Substitutions in a minibinder against a Lachnospiraceae helix-turn-helix transcriptional regulator

The target is a helix-turn-helix transcriptional regulator from Lachnospiraceae.

Target sequence: MVTLAEEDWRKLDDCILKIHTTEALDVMQKQFMEDLDGLIPNQKSFFDLCSCKDGQFYFFQPVSVNMTVEQITSYYNQYQFSDYVAWIFNTDQPIIYSDSDIVSNLVRENSLIYKRWMEPMGVYYSMGSTIVEHQIMFGSITLFRSREASDFGEREIEILKILNRHLSASFSMRFPNGLKKNDKETDKSLMKRYGLTEREAEIMELIISGISNQQIGETLFISENTVKKHINNLYRKLDVVNRSQLMTNYYNQASMLVDINKRENPEAVPRFMKSR

Starting binder sequence: MTKAEKDFAYFLASDFYEVFKEEGKIDMSAEEFFKLFKEVFDEFLKSGNDDMDKLFEKFLKKL

In silico complex, binder last:
């Protein structure tokens, strides 16, 4: 049994209180990540939410205090398919892991995700958890440490176990049928919140898809000059100054698809990759 | 060794192929690479060993 210091218990108590009393999820997530940094020192970490639709998990609303949007979105767009810990999403039970229990240093250092994503961010070790209650997944916590730092140990595992139980309980009580990400409701909410016209919302979606102003004009049957005028109004309403900033703000809320049918049955989890 | 453990081993080998090919550390085709991995893996399994690290150490030495 790991014994935690009195200071750790005081920080846990404060963090747990905020988990249960902060109604706005994005505010709770940010407070949690700030508190987590003091409990489990780390170089990179993030907290994302999860919903399930048609048998697929959709991760959304990633929150971090020490990672860029590009670092987070590149994982979901590219490196998740090479992630040796991604099996944790194939189970309907909460998982706490340290990647040193899953792969040796030899395997880690030769993996694609390490070489192309972790090493450029200056991280080497990972630990994390899935937030699950009554077989419903609500999100996950992932932390990374540099090679120069100590690996995550029994103290860090115990702290995350305690916090994960409270997160799981809080989400289950508030969202007994799980979290929902609704792209159509998100579009309507943005229109109401920022006063977007239907045309401006259409243009925002097309900008996010990555097409040029000329292609937007062709799609909507309007001139490129008219597109530019709509875009300028859109930027002003969203309080951004250019396309890059709009894209960055959008991807902080990006939906990330995880195909749970691509992974094996949880009962087939390798014996050397068990939850701690 | 379970099916999941075998699938994970091949997942890691696939990662190694991608990295080594891109870095210019190997000059073999995917077919040659996975044929070699299969030979090492089958021999490793016959020895009764299930240490994934030892498997990849042995495999990397044969590259």
């Amino acid at each position: 049994m790991v014994t935690l210091a009195e200071e750790d218990w005081r920080k846990l108590d404060d963090c747990i209180l905020k988990i249960h009393t902060t109604e706005a999820l994005d505010v709770m997530q940010k407070q949690f990540m700030e508190d987590l940094d003091g409990l489990i020192p780390n170089q990179k970490s993030f907290f994302d939410l999860c919903s399930c639709k048609d048998g697929q998990f959709y991760f959304f609303q990633p929150v971090s205090v020490n990672m860029t949007v590009e670092q987070i979105t590149s994982y979901y767009n590219q490196y998740q398919f090479s992630d040796y810990v991604a099996w944790i999403f194939n189970t309907d039970q909460p998982i706490i892991y340290s990647d040193s229990d899953i792969v040796s240093n030899l395997v880690r250092e030769n993996s694609l995700i390490y070489k192309r994503w972790m090493e450029p961010m200056g991280v080497y070790y990972s630990m994390g958890s899935t937030i699950v209650e009554h077989q419903i997944m609500f999100g996950s916590i992932t932390l990374f440490r540099s090679r120069e730092a100590s690996d995550f140990g029994e103290r860090e595992i115990e702290i995350l176990k305690i916090l994960n139980r409270h997160l799981s309980a809080s989400f289950s009580m508030r969202f007994p049928n799980g979290l929902k990400k609704n792209d159509k409701e998100t579009d309507k909410s943005l229109m109401k919140r920022y006063g977007l016209t239907e045309r401006e919302a259409e243009i925002m979606e097309l900008i996010i898809s990555g097409i040029s102003n000329q292609q937007i004009g062709e799609t909507l049957f309007i001139s490129e000059n008219t597109v530019k005028k709509h875009i300028n109004n859109l930027y002003r309403k969203l309080d951004v100054v250019n396309r890059s900033q709009l894209m960055t703000n959008y991807y902080n809320q990006a939906s990330m698809l995880v195909d749970i049918n691509k992974r094996e049955n949880p009962e087939a989890v390798p014996r050397f990759m068990k939850s701690r | 060794m379970t099916k999941a453990e075998k699938d994970f081993a091949y997942f890691l080998a696939s990662d190694f192929y991608e990295v080594f090919k891109e870095e210019g550390k190997i000059d073999m085709s995917a077919e040659e690479f996975f044929k070699l991995f299969k030979e090492v893996f089958d021999e490793f399994l016959k020895s009764g060993n299930d240490d994934m690290d030892k498997l990849f150490e042995k495999f990397l030495k044969k590259l």

All structures and binding outcomes described here are computational predictions, not measurements.

(1) The first candidate carries D15Y. In the starting design, which is the initial running best, D15 lies on helix 1, rests against target L112 and hydrogen-bonds to its backbone. In the D15Y variant, predicted recognition of the target is far poorer than in the running best. No reliable binding pose emerges. The bulky ring probably cannot reproduce the close polar contact of the aspartate, and D15 is retained.

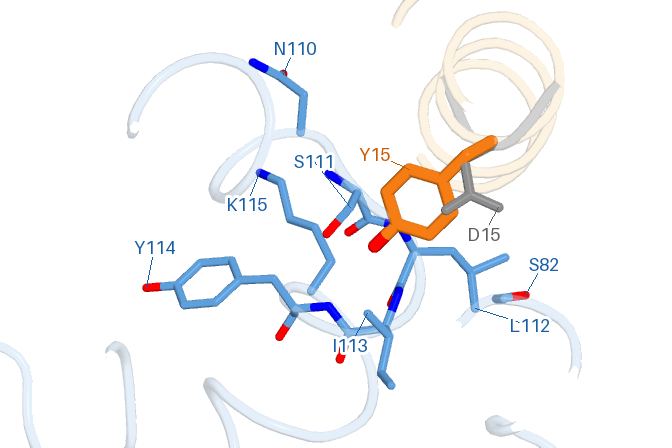
D15Y, with the variant laid onto the earlier pose, showing the old side chain in gray, the new one in orange and target residues including S82, L112 and K115 in blue. The close-ups each come from a single predicted structure, whose polar contacts are dashed; the text follows the consensus of the predictions, so the two can differ.

(2) D15F places a wholly nonpolar ring at the same binder position, replacing the aspartate bonded to the backbone of target L112. Compared with the running best, D15F is predicted to reduce affinity for the target greatly. The binder again cannot be placed with confidence, and the substitution is dropped. Phenylalanine offers no side-chain hydrogen bond, and the two aromatic results suggest that a large, rigid group fits poorly here.

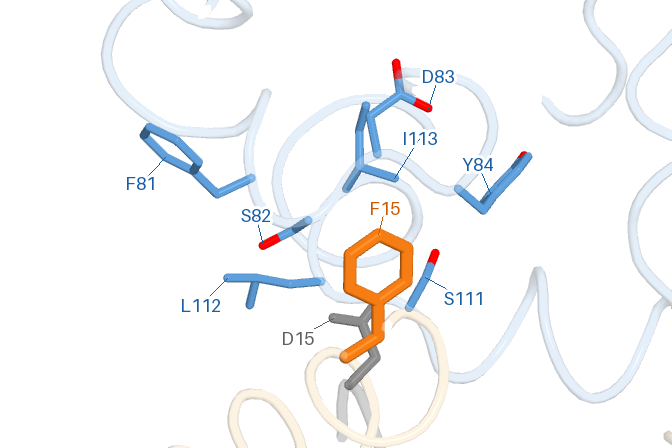
D15F beside target residues F81 to Y84 and S111 to I113.

(3) F16S puts a small hydroxyl side chain on helix 1 in place of a ring that lies against target V107 and N110. Carrying F16S, the binder forms a modelled interaction that roughly matches that of the running best, which stays unchanged. The serine only grazes target N110, while binder A4 gains a contact with target V269, and binder D7 and F8 reach target W87. These additions may offset the lost packing.

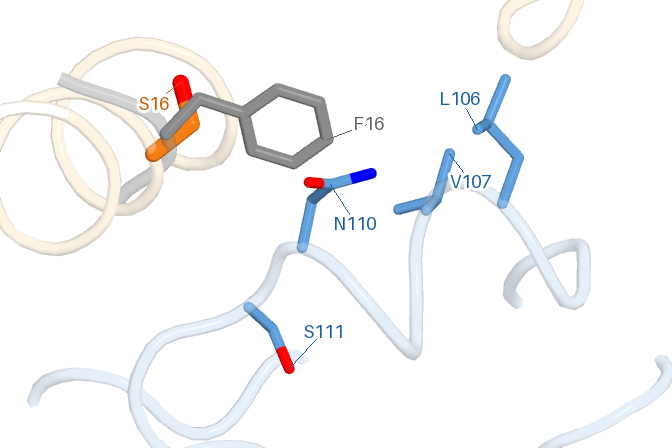
F16S with target L106, V107, N110 and S111.

(4) F56L replaces a helix 3 phenylalanine that contacts target V107 with a smaller, branched hydrophobic residue. In the F56L variant, computed recognition of the target is improved over the running best. The leucine still meets target V107, and binder D7, F8 and F11 now all touch target W87, although binder A4 loses target P270 and binder F11 loses target D83. Less bulk on helix 3 may let helix 1 settle against the tryptophan. F56L is carried forward.

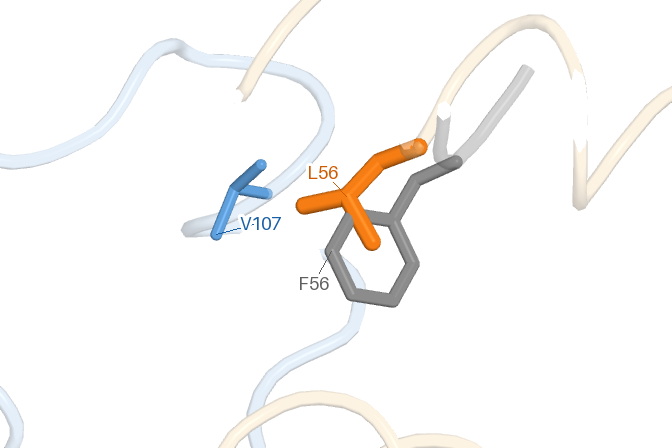
F56L next to target V107.

(5) E5I/E22R changes both ends of helix 1. Binder E5 lies against target P270 and F272 and hydrogen-bonds to the backbone of target R271, while binder E22 forms a salt bridge with target R116. Compared with the running best, the pair is predicted to reduce affinity sharply, and neither substitution is kept. The variant has no dependable pose. An arginine facing target R116 would plausibly be repelled, and an isoleucine side chain cannot hydrogen-bond, but the two effects are not separated.

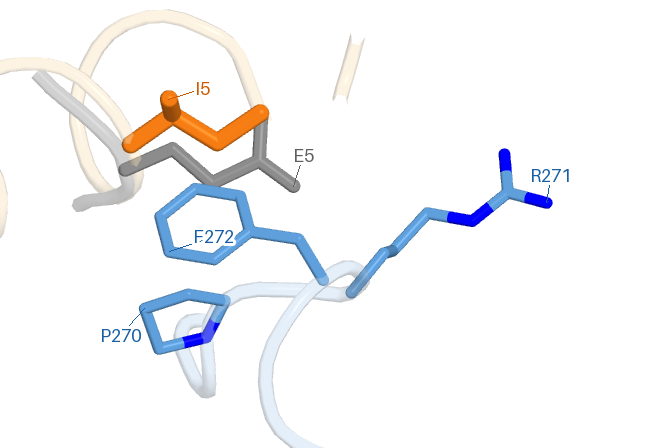
E5I, with the variant laid onto the earlier pose, near target P270, R271 and F272.

(6) F11T/F16N exchanges two helix 1 rings for small polar groups. Binder F11 touches target S82, Y84 and W87, and binder F16 touches target V107 and N110. Carrying F11T/F16N, the binder is expected to interact far more weakly than the running best does. Its position on the target becomes uncertain, and the pair is discarded. The loss of so much nonpolar surface is a likely cause, though it cannot be assigned to either substitution alone.

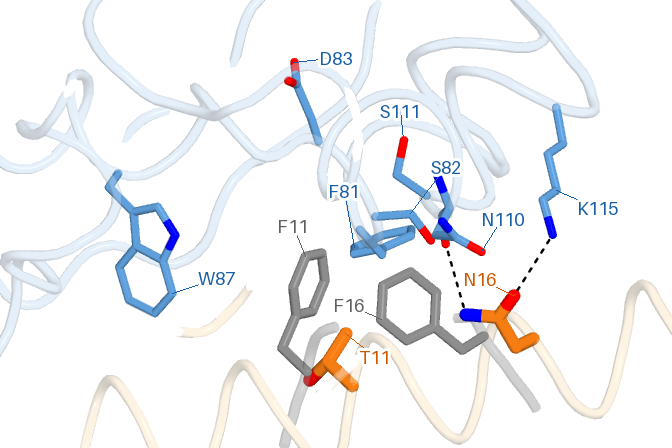
F11T/F16N among target residues including F81, S82, W87 and N110.

(7) E5V removes the binder glutamate that contacts target P270, F272 and the backbone of R271. In the E5V variant, predicted recognition is about equal to that of the running best, and E5 is retained. The valine makes no persistent target contact, and the binder shifts its pose. The glutamate's contacts thus appear dispensable in this setting. This casts suspicion on E22R in candidate 5, without proving the case, since valine is not isoleucine.

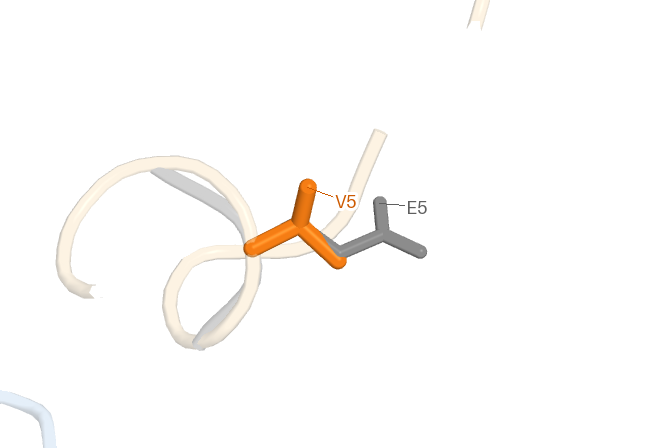
E5V, with the old binder laid onto the new pose and no target residue near enough to be drawn.

(8) D15T substitutes a short, branched, neutral residue for the binder aspartate that touches target L112 and bonds to its backbone. Compared with the running best, D15T is predicted to reduce affinity and is not adopted. Threonine keeps the hydrogen bond but not the packing, and the pose moves. Binder F41, M52 and D53 gain contacts with target F272, V107 and L106, respectively, while binder F8, L12 and D53 lose their packing against target Y84, V107 and S104. The hydrogen bond alone seems insufficient to hold the original arrangement.

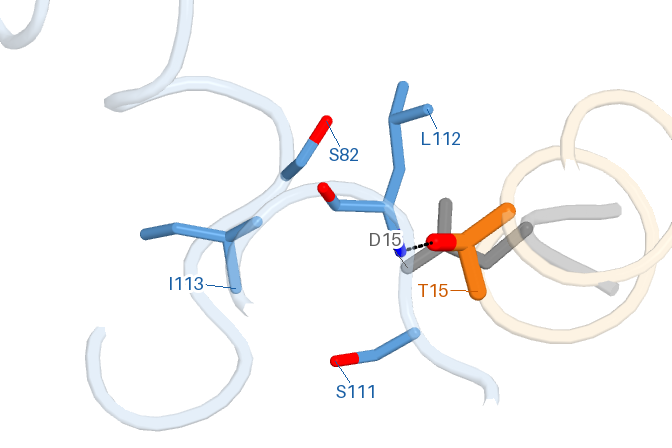
D15T with target S82, S111, L112 and I113.

(9) F16G removes the entire binder side chain that covers target V107 and N110. Carrying F16G, the binder forms a far weaker computed interaction than the running best, so F16 stays. No convincing pose is found. Glycine gives up the packing and may also loosen helix 1. Serine is tolerated here in candidate 3, but that design still has F56, so the need for the ring may depend on the surrounding sequence.

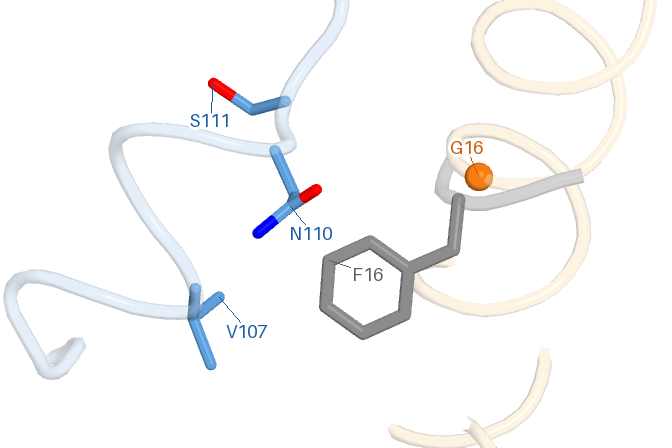
F16G near target V107, N110 and S111.

(10) K3R/L60Y combines a change at binder K3, which has no stable target contact from helix 1, with one at binder L60, which meets target L106 from helix 3. In the K3R/L60Y variant, modelled recognition is poorer than in the running best, and both are dropped. The arginine is likewise unengaged, the tyrosine still meets target L106, and binder D15 gains a contact with target S111. These contacts do not explain the decline.

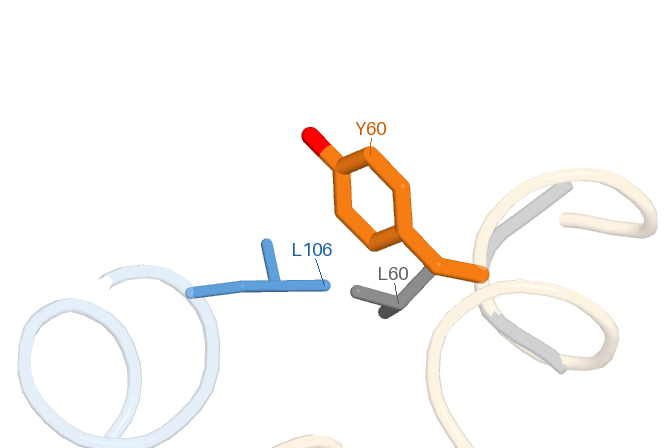
L60Y beside target L106.

(11) D15Q/K46A replaces the binder aspartate at target L112 with a longer, neutral amide, and trims a helix 2 lysine that makes no lasting target contact. Compared with the running best, the pair is predicted to enhance affinity greatly. Binder Q15 rests against both target S82 and L112 and hydrogen-bonds to the backbone of each. Binder F11 also regains target D83, and binder L60 reaches target N110. Glutamine is flexible and can both donate and accept hydrogen bonds, which probably lets it bridge two target segments where aspartate, threonine and the rings do not. K46A is not tested alone and may contribute, for instance by stabilizing its helix. Both are carried forward.

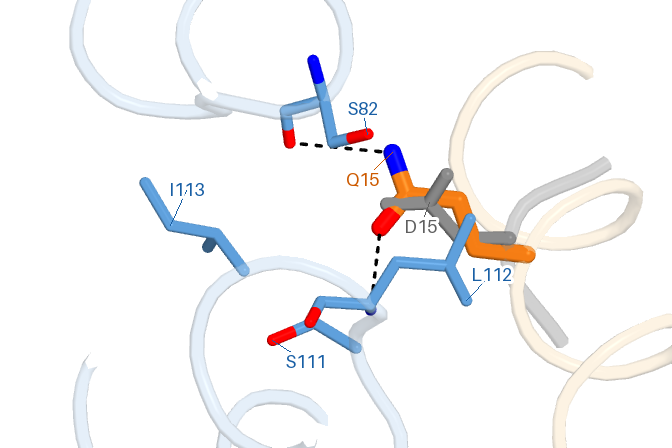
D15Q with target S82 and S111 to I113.

(12) F16V keeps binder position 16 hydrophobic but shortens the side chain that contacts target V107 and N110. Carrying F16V, the binder forms a predicted interaction far weaker than that of the running best, which is retained. Valine only brushes target N110. Binder A4 gains target P270, but binder Q15 loses its hydrogen bond to target S82, binder E57 its bond to target S104, and binder L60 its contact with target N110. In this background, the ring may help keep both helices seated.

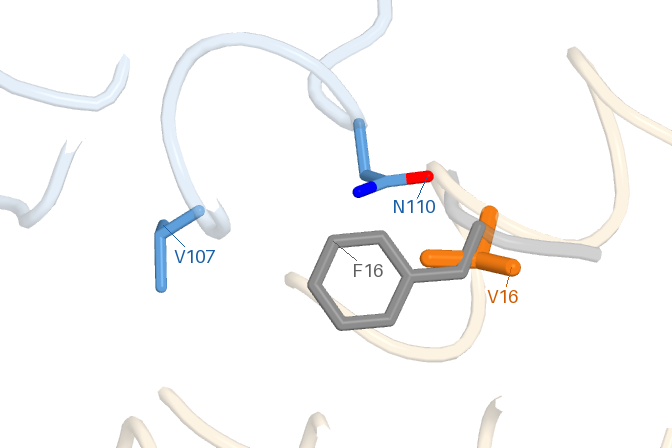
F16V with target V107 and N110.

(13) M52P introduces proline near the start of helix 3, where the binder methionine touches target F272. In the M52P variant, predicted recognition is improved over the running best, and the substitution is carried forward. Proline keeps the contact with target F272, binder D53 gains target V103, and binder L12 trades target V107 for Y84. Proline is often accommodated in the first turn of a helix, and its rigid ring may steady this end while still supplying a nonpolar surface.

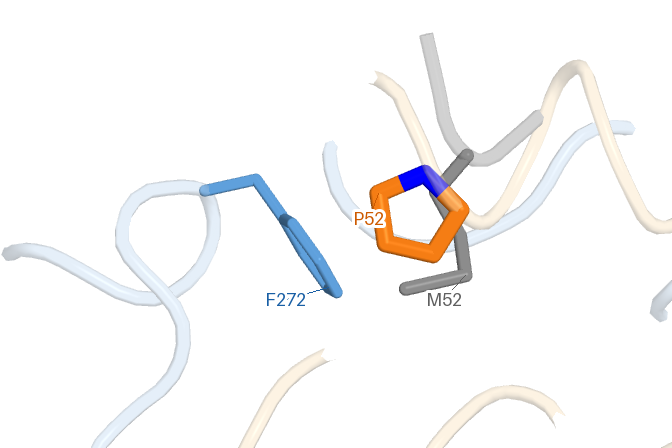
M52P next to target F272.

(14) F16Q places a flexible amide where the binder ring meets target V107 and N110. Compared with the running best, F16Q is predicted to reduce affinity severely and is set aside. The complex has no well-defined pose. Glutamine presumably cannot replace the broad, flat face of phenylalanine. This agrees with the glycine and valine results, both also obtained with L56 in the binder.

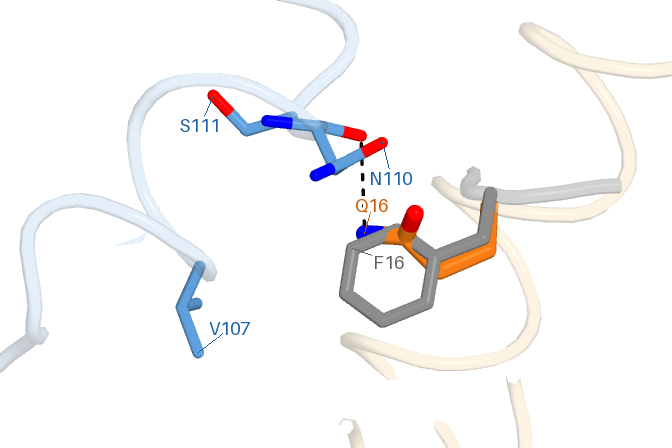
F16Q beside target V107, N110 and S111.

(15) F20Q makes the same exchange one turn further along helix 1, where binder F20 lies against target N110. Carrying F20Q, the binder forms a modelled interaction much weaker than that of the running best, and F20 is kept. The glutamine scarcely reaches target N110, and the pose shifts. Binder F8 and F11 both lose target W87, binder L12 moves from target Y84 to V107, and binder L56 gains target L106. The ring may therefore help orient the whole helix.

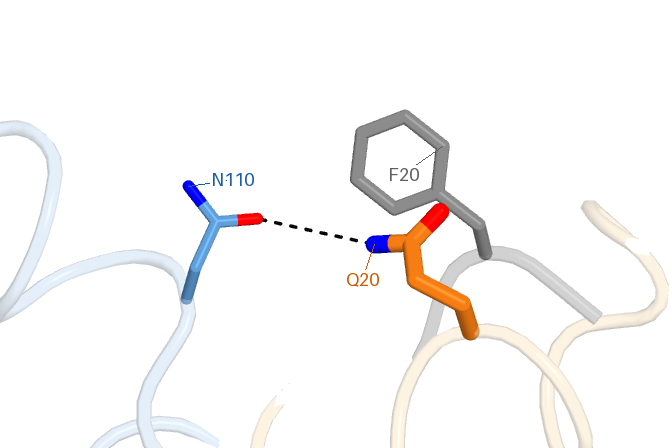
F20Q with target N110.

(16) E23W replaces a glutamate near the end of helix 1 that forms a salt bridge with target K115. In the E23W variant, computed recognition is far poorer than in the running best, and the substitution is rejected. The tryptophan lies against target K115, and binder A4 loses its contact with target A268. Packing on the lysine appears to be a poor substitute for pairing with its charge.

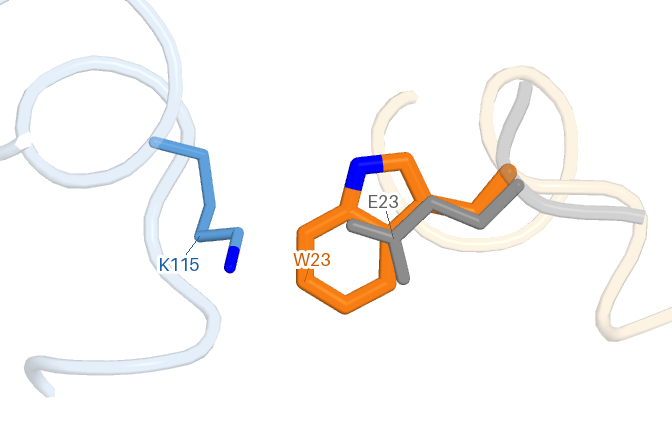
E23W beside target K115.

(17) A4E adds length and negative charge near the start of helix 1, where the binder alanine touches target A268 and P270. Compared with the running best, A4E is predicted to roughly preserve affinity, and A4 remains. The glutamate contacts target R263 and P270, without forming a salt bridge to the arginine. This edge of the interface seems to exchange one contact for another at little cost or benefit.

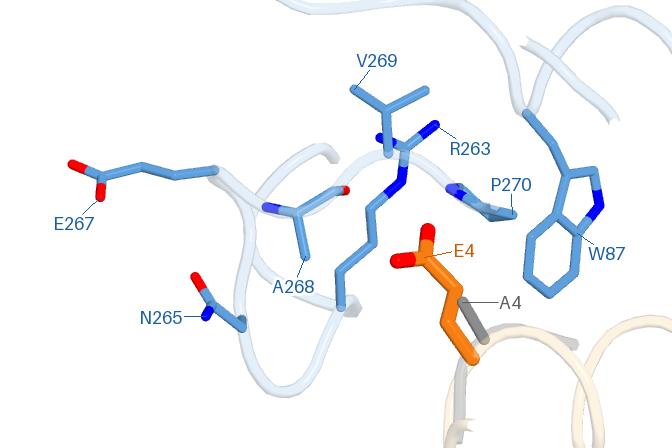
A4E among target residues including R263, A268 and P270.

(18) E23V puts a small hydrophobic residue in place of the binder glutamate paired with target K115. Carrying E23V, the binder forms a weaker predicted interaction than the running best, so E23 is retained. Valine finds no consistent partner on the target, and binder E5 loses its packing against target F272. Since both a large and a small uncharged replacement fare worse, the missing salt bridge is the likely common cause.

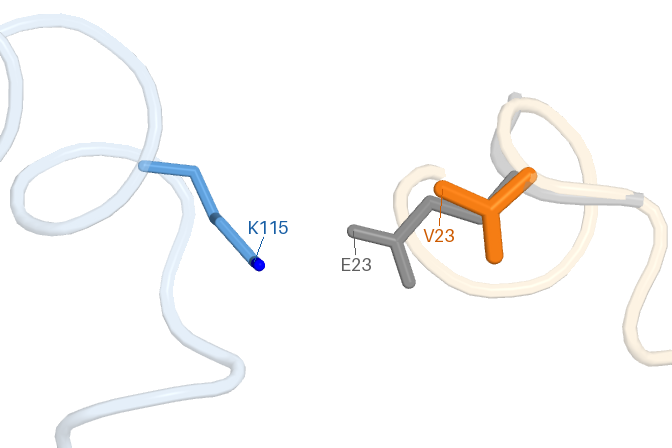
E23V with target K115.

The best design overall is candidate 13, which carries D15Q/K46A/M52P/F56L. Its interface is modelled with confidence, and it is predicted to bind far better than the starting design.

Final binder sequence: MTKAEKDFAYFLASQFYEVFKEEGKIDMSAEEFFKLFKEVFDEFLASGNDDPDKLLEKFLKKL

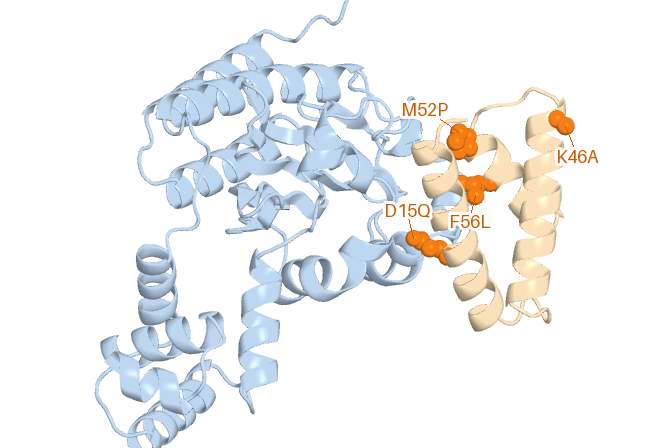
The whole final complex, with the target in pale blue, the binder in pale orange and the side chains that differ from the start as orange spheres.

Against this target, the predictions favor a helix 1 with an aromatic face and a polar residue at its center. Binder F8 and F11 cover the target surface around Y84 and W87, while binder F16 meets target V107 and N110 and binder F20 also meets N110. Between these pairs, glutamine at position 15, introduced together with K46A, links the backbones of target S82 and L112. Acidic residues suit the end of the helix, where binder E23 pairs with target K115 and binder E18 and E22 pair with target R116. On helix 3, the predictions favor proline at 52 against target F272 and leucine at 56 against target V107, with leucine retained at 60 beside target L106. Binder positions 4 and 5 each tolerate the one substitution tried there alone.

The predictions argue against aromatic rings or threonine at binder position 15, glutamine at 20 and loss of the negative charge at 23. They also disfavor giving up the ring at 16, where only serine is tolerated, and that in the starting background. E5I, F11T, E22R and L60Y warrant caution, although each is tested only alongside another substitution.